Engineer: Which surface of this Streptomyces acyl carrier protein does the nanobody cover?

The target is: MSTPAPKFQDRMLQLLAEQLDLDAEELRPEQTFRELGVDSLALVELVVAVENDLDLEFPAELDGVSRESTLGEACSALEALAVPGRTPAGPAGGEARVEG

The starting binder is: QVQLVESGGGSVQAGGSLRLSCAASGNTDNVFAMGWFRQGPGKEREGVASIGLDSGDTYYTDSVKGRFTISQDNAKNTIYLQMNSLKPEDTAMYFCAGGRRALPDGLKEKHFDYWGRGTQVTVSS

Folding the sequences together gives this model.
Amino acid sequence: MSTPAPKFQDRMLQLLAEQLDLDAEELRPEQTFRELGVDSLALVELVVAVENDLDLEFPAELDGVSRESTLGEACSALEALAVPGRTPAGPAGGEARVEG
Amino acid sequence: QVQLVESGGGSVQAGGSLRLSCAASGNTDNVFAMGWFRQGPGKEREGVASIGLDSGDTYYTDSVKGRFTISQDNAKNTIYLQMNSLKPEDTAMYFCAGGRRALPDGLKEKHFDYWGRGTQVTVSS
């Protein structure tokens, strides 16, 4: 599965804004997850939401994504790690993706 | 629980200066923004200045730009408002506010979760 030249950042920010009960326009890529009050659990929830919404698969270890990341850095890192859902690989780490 | 304690209010003549301080205590690990709001006689409370504690980004309402400066100490649990060139229109109760999220429009009251009791600033003409 492939996507058109994606606005990955826009969609991730929209999902984060929904998670925090904010408008997407209230978020900036330069902000860190920490200064937005996002803890590690909430960050995992965001990653799962992105997987589900965009039908993507991320590895269990998300190098370059932490509370200290800016939103833009995390977006770039996640976009670089994303694999369209095609061949199941080892453990999927808690995402709720359903093959079907 | 976060407590915010303001100090530095008082009376000055127009053209004068005052420096407000606000110290945060309690569970401050989750405070990422602090700022100042004010309520003048017969007016709605309005945002004056705020600062993102991690980024250091500052925001000011238009009527105070160039006259007021918000800053923070190194421990990021105290903020200051240096108020220069004071005008009678600046007369108000000034409230310190703290928020669990640092947001780009840092002057919206709804984004602040903790509030001090306020300190009075009176500017006579």
């Amino acid at each position: 599965m492939s996507t058109p030249a994606p606005k990955f950042q826009d969609r991730m920010l929209q999902l984060l804004a929904e998670q925090l009960d904010l408008d997407a326009e209230e978020l900036r890529p330069e902000q860190t997850f920490r200064e937005l009050g996002v803890d590690s659990l909430a960050l995992v929830e965001l990653v799962v939401a992105v997987e589900n919404d965009l039908d993507l698969e991320f590895p269990a270890e998300l190098d370059g994504v932490s509370r200290e990341s800016t939103l833009g850095e995390a977006c770039s890192a996640l976009e670089a790690l994303a694999v369209p859902g095609r061949t199941p690989a080892g453990p999927a780490g808690g995402e709720a993706r359903v093959e079907g | 629980q976060v407590q915010l304690v303001e100090s530095g209010g008082g009376s000055v003549q127009a053209g004068g200066s005052l420096r407000l301080s606000c110290a945060a205590s309690g569970n401050t690990d989750n405070v990422f923004a602090m700022g100042w709001f004010r309520q003048g006689p017969g007016k709605e409370r309005e945002g004056v200045a705020s600062i993102g504690l991690d980024s250091g980004d500052t925001y000011y309402t238009d009527s105070v730009k160039g006259r007021f400066t918000i800053s923070q100490d190194n421990a990021k649990n105290t903020i200051y408002l240096q108020m220069n060139s004071l005008k009678p229109e600046d007369t108000a109760m000034y409230f310190c506010a703290g928020g669990r999220r640092a947001l780009p429009d840092g002057l919206k009251e709804k984004h602040f979760d903790y509030w001090g009791r306020g300190t009075q600033v009176t500017v006579s003409s």

Analyst: A largely acidic patch of helices and loops. Numbering each chain sequentially, the binder's CDR3 lies across target Leu20, Leu22, Glu26, Gln31, Glu35 and Leu36, while CDR1 and CDR2 meet target Arg34. All structures and outcomes here are computed, not measured.

Engineer: Predict the consequence of D54R for target engagement.

Analyst: Probably much weaker engagement. Binder Asp54 in CDR2 forms a salt bridge with target Arg34. Arginine likely turns that attraction into repulsion, and no reliable binding pose emerges.

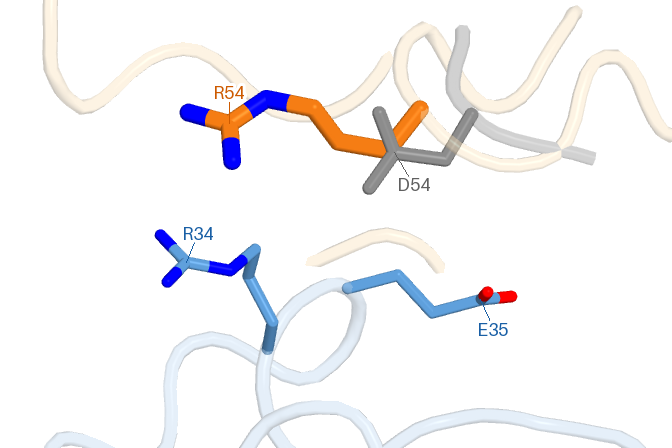
D54R beside target Arg34 and Glu35, with the old side chain gray, the new one orange and target residues blue. In every panel, a dashed line is a polar contact in that particular model; the text counts only contacts that most of the models share.

Engineer: How does A102P look for binding?

Analyst: Poor; predicted binding deteriorates sharply. In CDR3, Ala102's backbone hydrogen-bonds to target Gln31 and the Glu35 backbone. Proline, rigid and lacking an amide hydrogen, may disrupt that pairing; the variant's placement is uncertain.

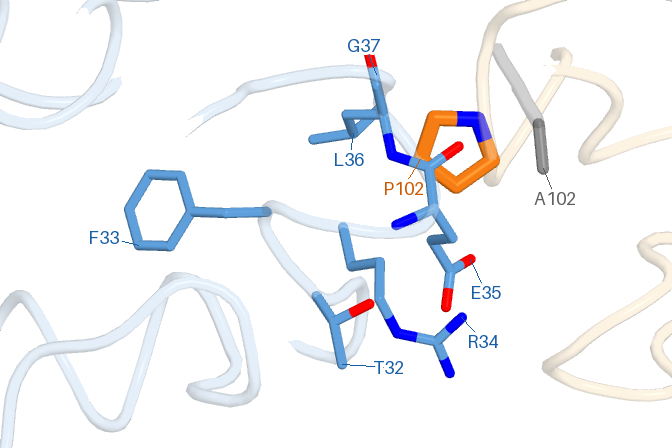
A102P laid onto the earlier design's pose, near target Arg34, Glu35 and Leu36.

Engineer: Will A33T+S55D let the binder engage more strongly?

Analyst: No, far less strongly, by prediction, with no dependable pose. CDR1's Ala33 makes no lasting contact, while CDR2's Ser55 grazes target Glu35. Aspartate could repel that glutamate, but either change may be responsible.

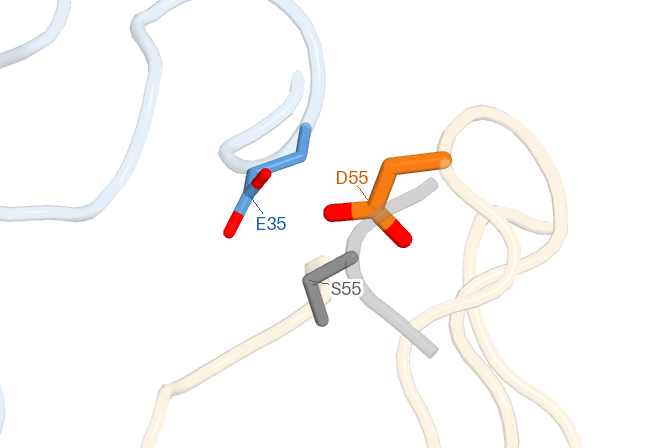
S55D beside target Glu35.

Engineer: What happens to affinity when L103F is introduced?

Analyst: Predicted affinity falls. CDR3's Leu103 rests against target Leu22; phenylalanine also reaches Glu26. Binder Pro104 loses its packing there, and the salt bridge to Glu26 passes from binder Lys108 to Lys110. The larger ring may displace its neighbours.

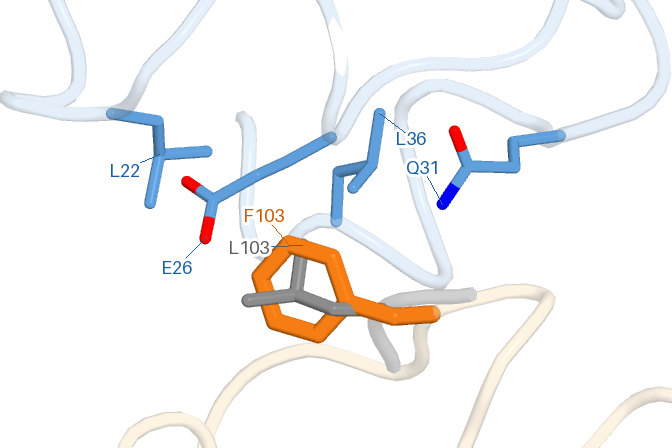
L103F among target Leu22, Glu26, Gln31 and Leu36.

Engineer: Predict the consequence of F32L+A102S+H111D.

Analyst: Probably much weaker engagement, without a settled pose. CDR1's Phe32 covers target Arg34, Glu35 and Gly37, binder Ala102 supplies backbone bonds, and CDR3's His111 hydrogen-bonds to target Glu26. Aspartate might repel Glu26, though this round isolates no cause.

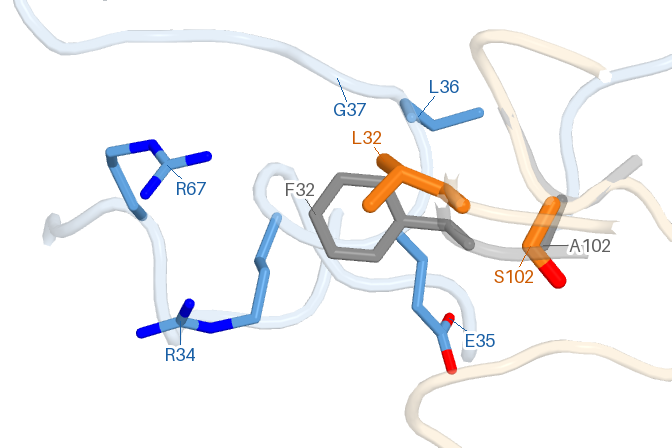
F32L+A102S near target Arg34, Glu35 and Gly37.

Engineer: How does F32V look?

Analyst: Poor; modelled binding deteriorates. Valine still touches target Arg34 and Glu35 but misses Gly37, suggesting it is too small. Despite added contacts from binder Asp29 and Asp54, the latter sits near like-charged target Glu35, and binder Lys108 loses its salt bridge.

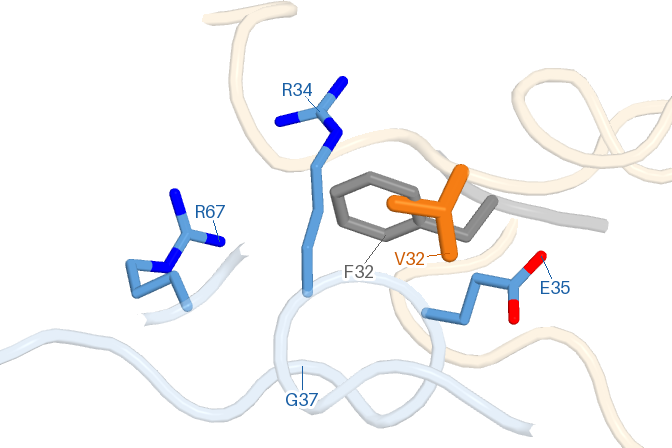
F32V with target Arg34, Glu35, Gly37 and Arg67.

Engineer: Will L103G let it engage more strongly?

Analyst: No, the prediction is far less strongly, with no trustworthy pose. Glycine removes the side chain that meets target Leu22, probably sacrificing hydrophobic packing and loosening the loop.

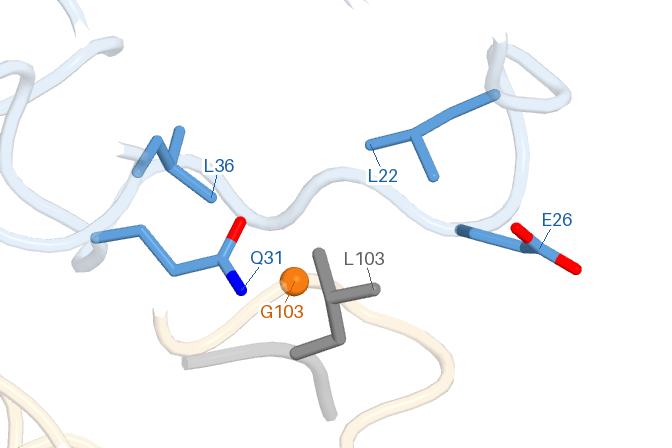
L103G near target Leu22 and Glu26.

Engineer: What happens to affinity with S55R?

Analyst: Computed affinity rises. Where serine only brushes target Glu35, arginine forms a salt bridge, its length and positive charge apparently suiting this acidic spot. This replaces the starting sequence as the working design.

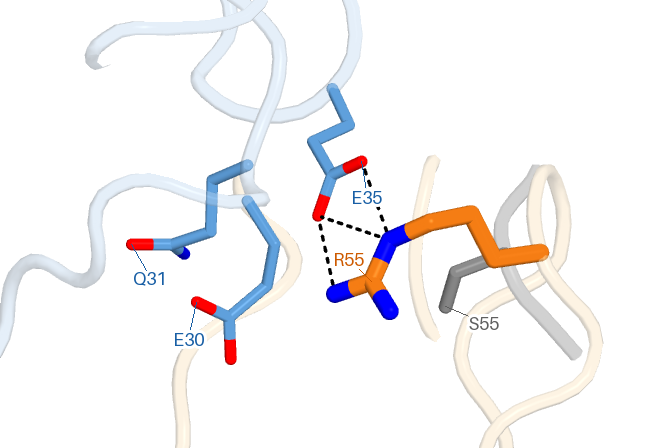
S55R with target Glu30, Gln31 and Glu35.

Engineer: Predict the consequence of adding F32Y+P104Y+F112Y.

Analyst: Probably stronger engagement, so all three carry forward. Binder Tyr32 keeps the packing against target Arg34 and Glu35. In CDR3, Tyr104 retains proline's contacts with target Glu26 and Arg28, drops Gln31, and gains a backbone-to-backbone hydrogen bond with Glu26, perhaps because the loop is less constrained. Position 112 makes no steady contact either way. Binder Arg55 also gains packing and a hydrogen bond at target Glu30, although binder Asp57 approaches like-charged Glu35. No single change can take the credit.

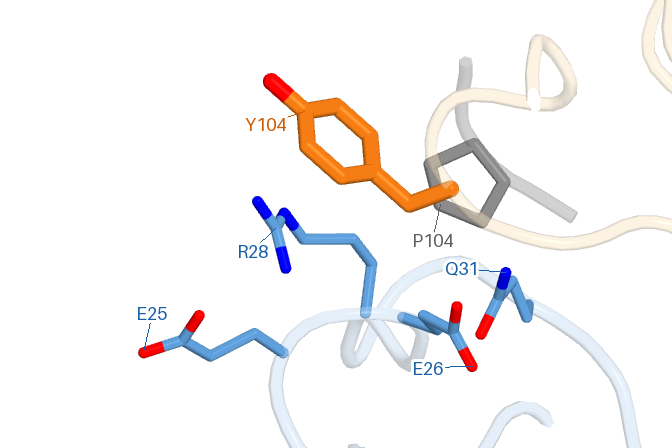
P104Y beside target Glu25, Glu26, Arg28 and Gln31.

Engineer: How does D54T+R100M+R101Y look?

Analyst: Poor; expected binding deteriorates greatly, and the pose is unresolved. Threonine cannot form the salt bridge to target Arg34. In CDR3, Arg100 only skims the surface, but Arg101 lies against target Leu20 and Leu36 and hydrogen-bonds to the latter's backbone. Several losses may combine.

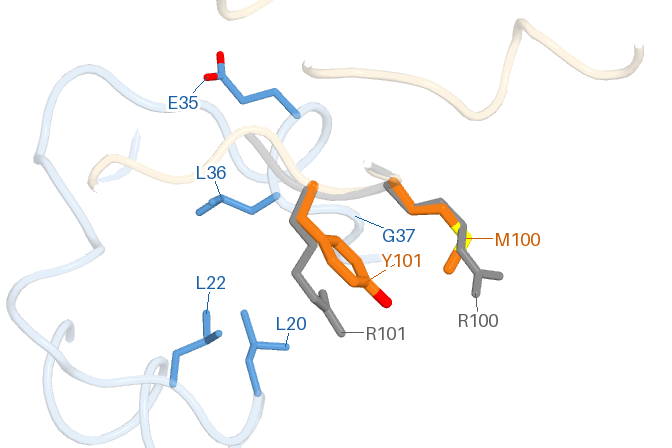
R100M+R101Y laid onto the earlier design's pose, near target Leu20, Glu35 and Leu36.

Engineer: Will A102N+K108H let it engage more strongly?

Analyst: Yes, more strongly in the prediction, and both join the working design. Binder Asn102 preserves alanine's backbone bonds, and its amide adds a hydrogen bond to target Glu35. CDR3's His108 gives up lysine's salt bridge to target Glu26, while binder Lys110 gains one to target Asp23. Either gain could explain the benefit.

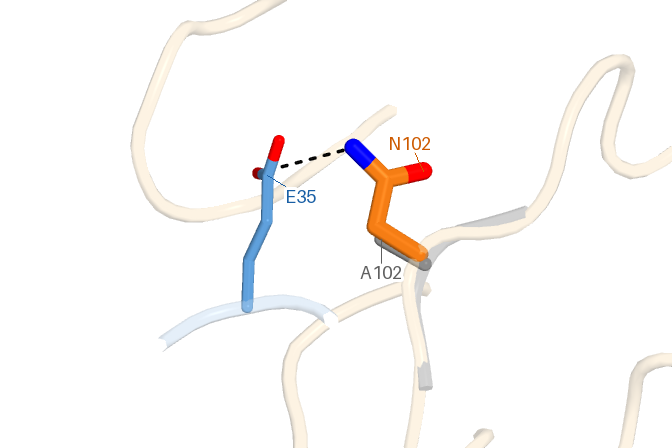
A102N beside target Glu35.

Engineer: What happens to affinity with D54Y?

Analyst: Predicted affinity falls steeply. Tyrosine lies against target Thr32 and Arg34 and hydrogen-bonds to Glu68, but these contacts apparently cannot replace aspartate's charge pairing with Arg34.

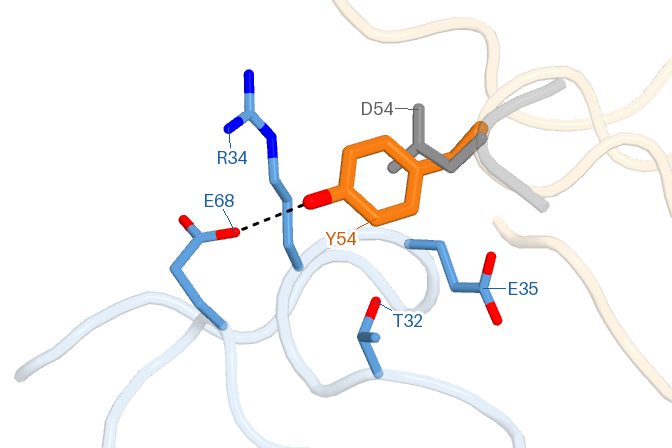
D54Y among target Thr32, Arg34, Glu35 and Glu68.

Engineer: Predict the consequence of Y32R.

Analyst: Probably much weaker engagement. Arginine keeps contact with target Glu35 but leaves Arg34, plausibly through charge repulsion. Binder Asp54 also loses its salt bridge, and Arg55 its hydrogen bond to the target's Glu30 backbone.

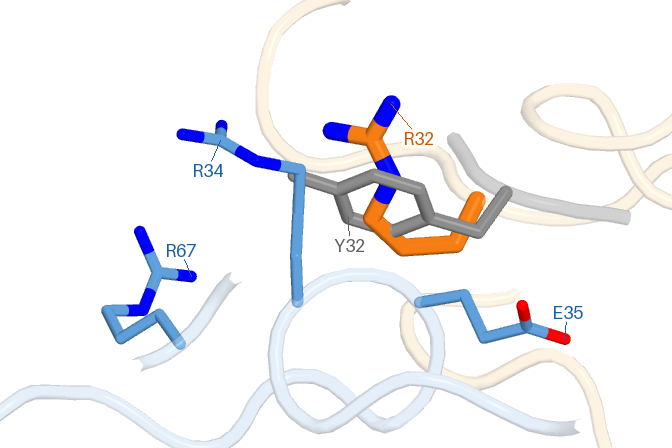
Y32R near target Arg34, Glu35 and Arg67.

Engineer: How does Y32H look?

Analyst: Poor; computed binding deteriorates. Histidine retains packing against target Arg34 and Glu35 and even adds a hydrogen bond to Arg34's backbone. The contacts do not explain the decline.

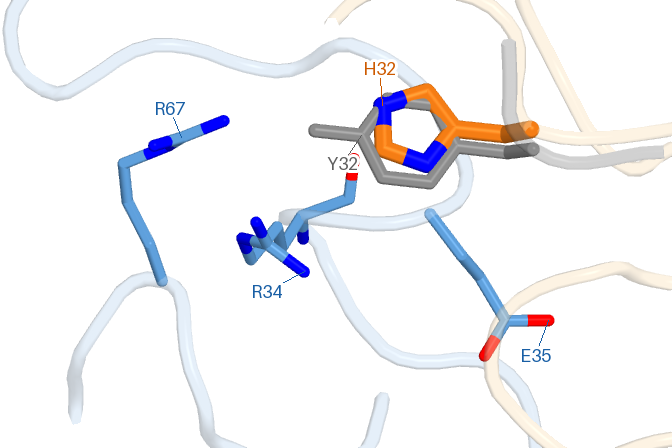
Y32H near target Arg34, Glu35 and Arg67.

Engineer: Will D54L+N102A+Y104F let it engage more strongly?

Analyst: No, far less strongly, as modelled. Binder Leu54 touches target Arg34 and Glu35 without a salt bridge, Ala102 loses the side-chain bond to Glu35, and Lys110 loses its bridge to target Asp23. Binder Phe104 keeps tyrosine's contacts, so the missing polar interactions are the likelier cause.

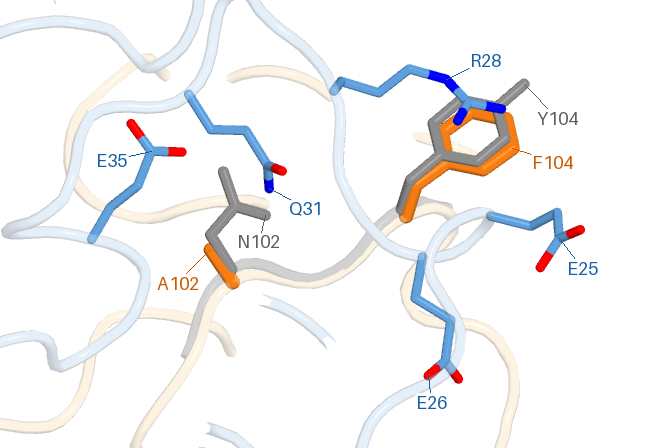
N102A+Y104F with target Glu26, Arg28, Gln31 and Glu35.

Engineer: What happens to affinity with N102G?

Analyst: Expected affinity falls sharply, and no convincing pose remains. Glycine removes the side-chain bond to target Glu35. Alanine lacks that bond too yet holds a pose, so added flexibility may be undermining the backbone pairing.

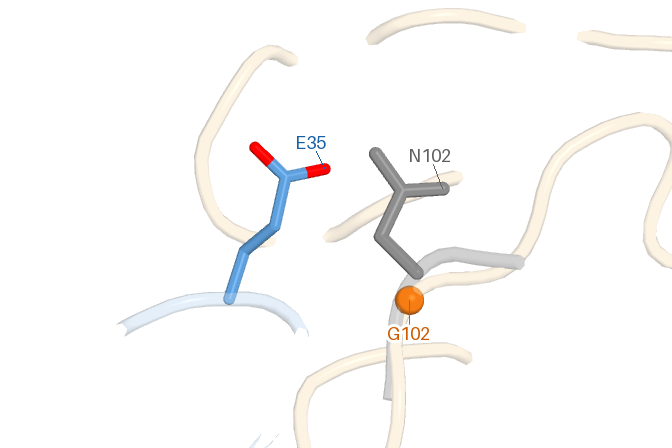
N102G beside target Glu35.

Engineer: Predict the consequence of D54G+R100M+Y104L.

Analyst: Probably much weaker engagement, with the placement in doubt. The binder loses the aspartate paired with target Arg34, a lightly touching arginine, and the ring against target Glu26 and Arg28. The lost salt bridge is a plausible cause, though not isolated here.

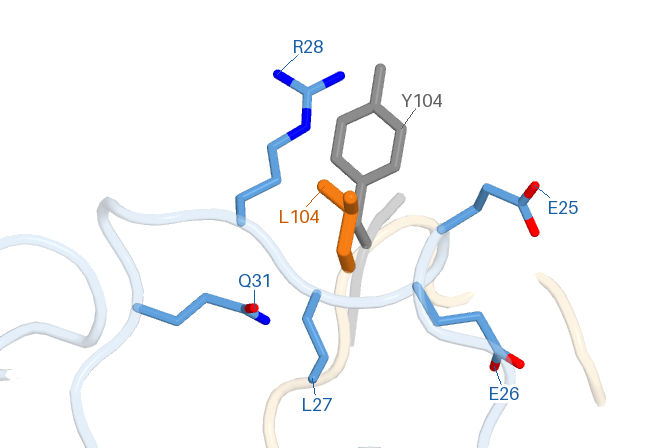
Y104L near target Glu26, Arg28 and Gln31.

Engineer: Which design comes out best overall?

Analyst: The one carrying F32Y+S55R+A102N+P104Y+K108H+F112Y. It is predicted to bind far better than the start, with a confidently modelled interface.

Its sequence is: QVQLVESGGGSVQAGGSLRLSCAASGNTDNVYAMGWFRQGPGKEREGVASIGLDRGDTYYTDSVKGRFTISQDNAKNTIYLQMNSLKPEDTAMYFCAGGRRNLYDGLHEKHYDYWGRGTQVTVSS

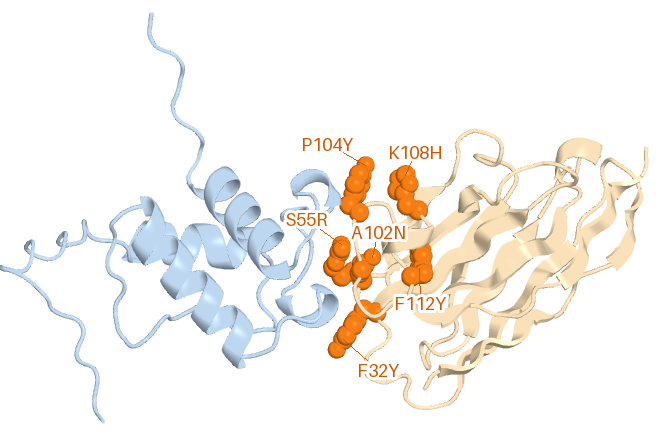
The whole final complex, target pale blue and binder pale orange, with side chains that differ from the start as orange spheres.

Engineer: What does this target want from a binder?

Analyst: Around target Arg34, the predictions favor aspartate at binder position 54 and a large aromatic ring, tyrosine or phenylalanine, at 32. Target Glu35 suits arginine at binder 55 and backbone pairing from 102, where asparagine adds a hydrogen bond. Along CDR3, Arg101 and Leu103 cover the target's leucines, while Tyr104, Lys110 and His111 meet the acidic region around target Glu26. The support for binder Tyr32, Asn102 and Tyr104 over the starting residues comes only from combined changes.

The predictions argue against replacing binder Asp54, putting a smaller or positive side chain at 32, using proline or glycine at 102, or swapping Leu103 for glycine or phenylalanine. Although the patch is acidic, they favor added positive charge where it faces a glutamate and disfavor it beside target Arg34.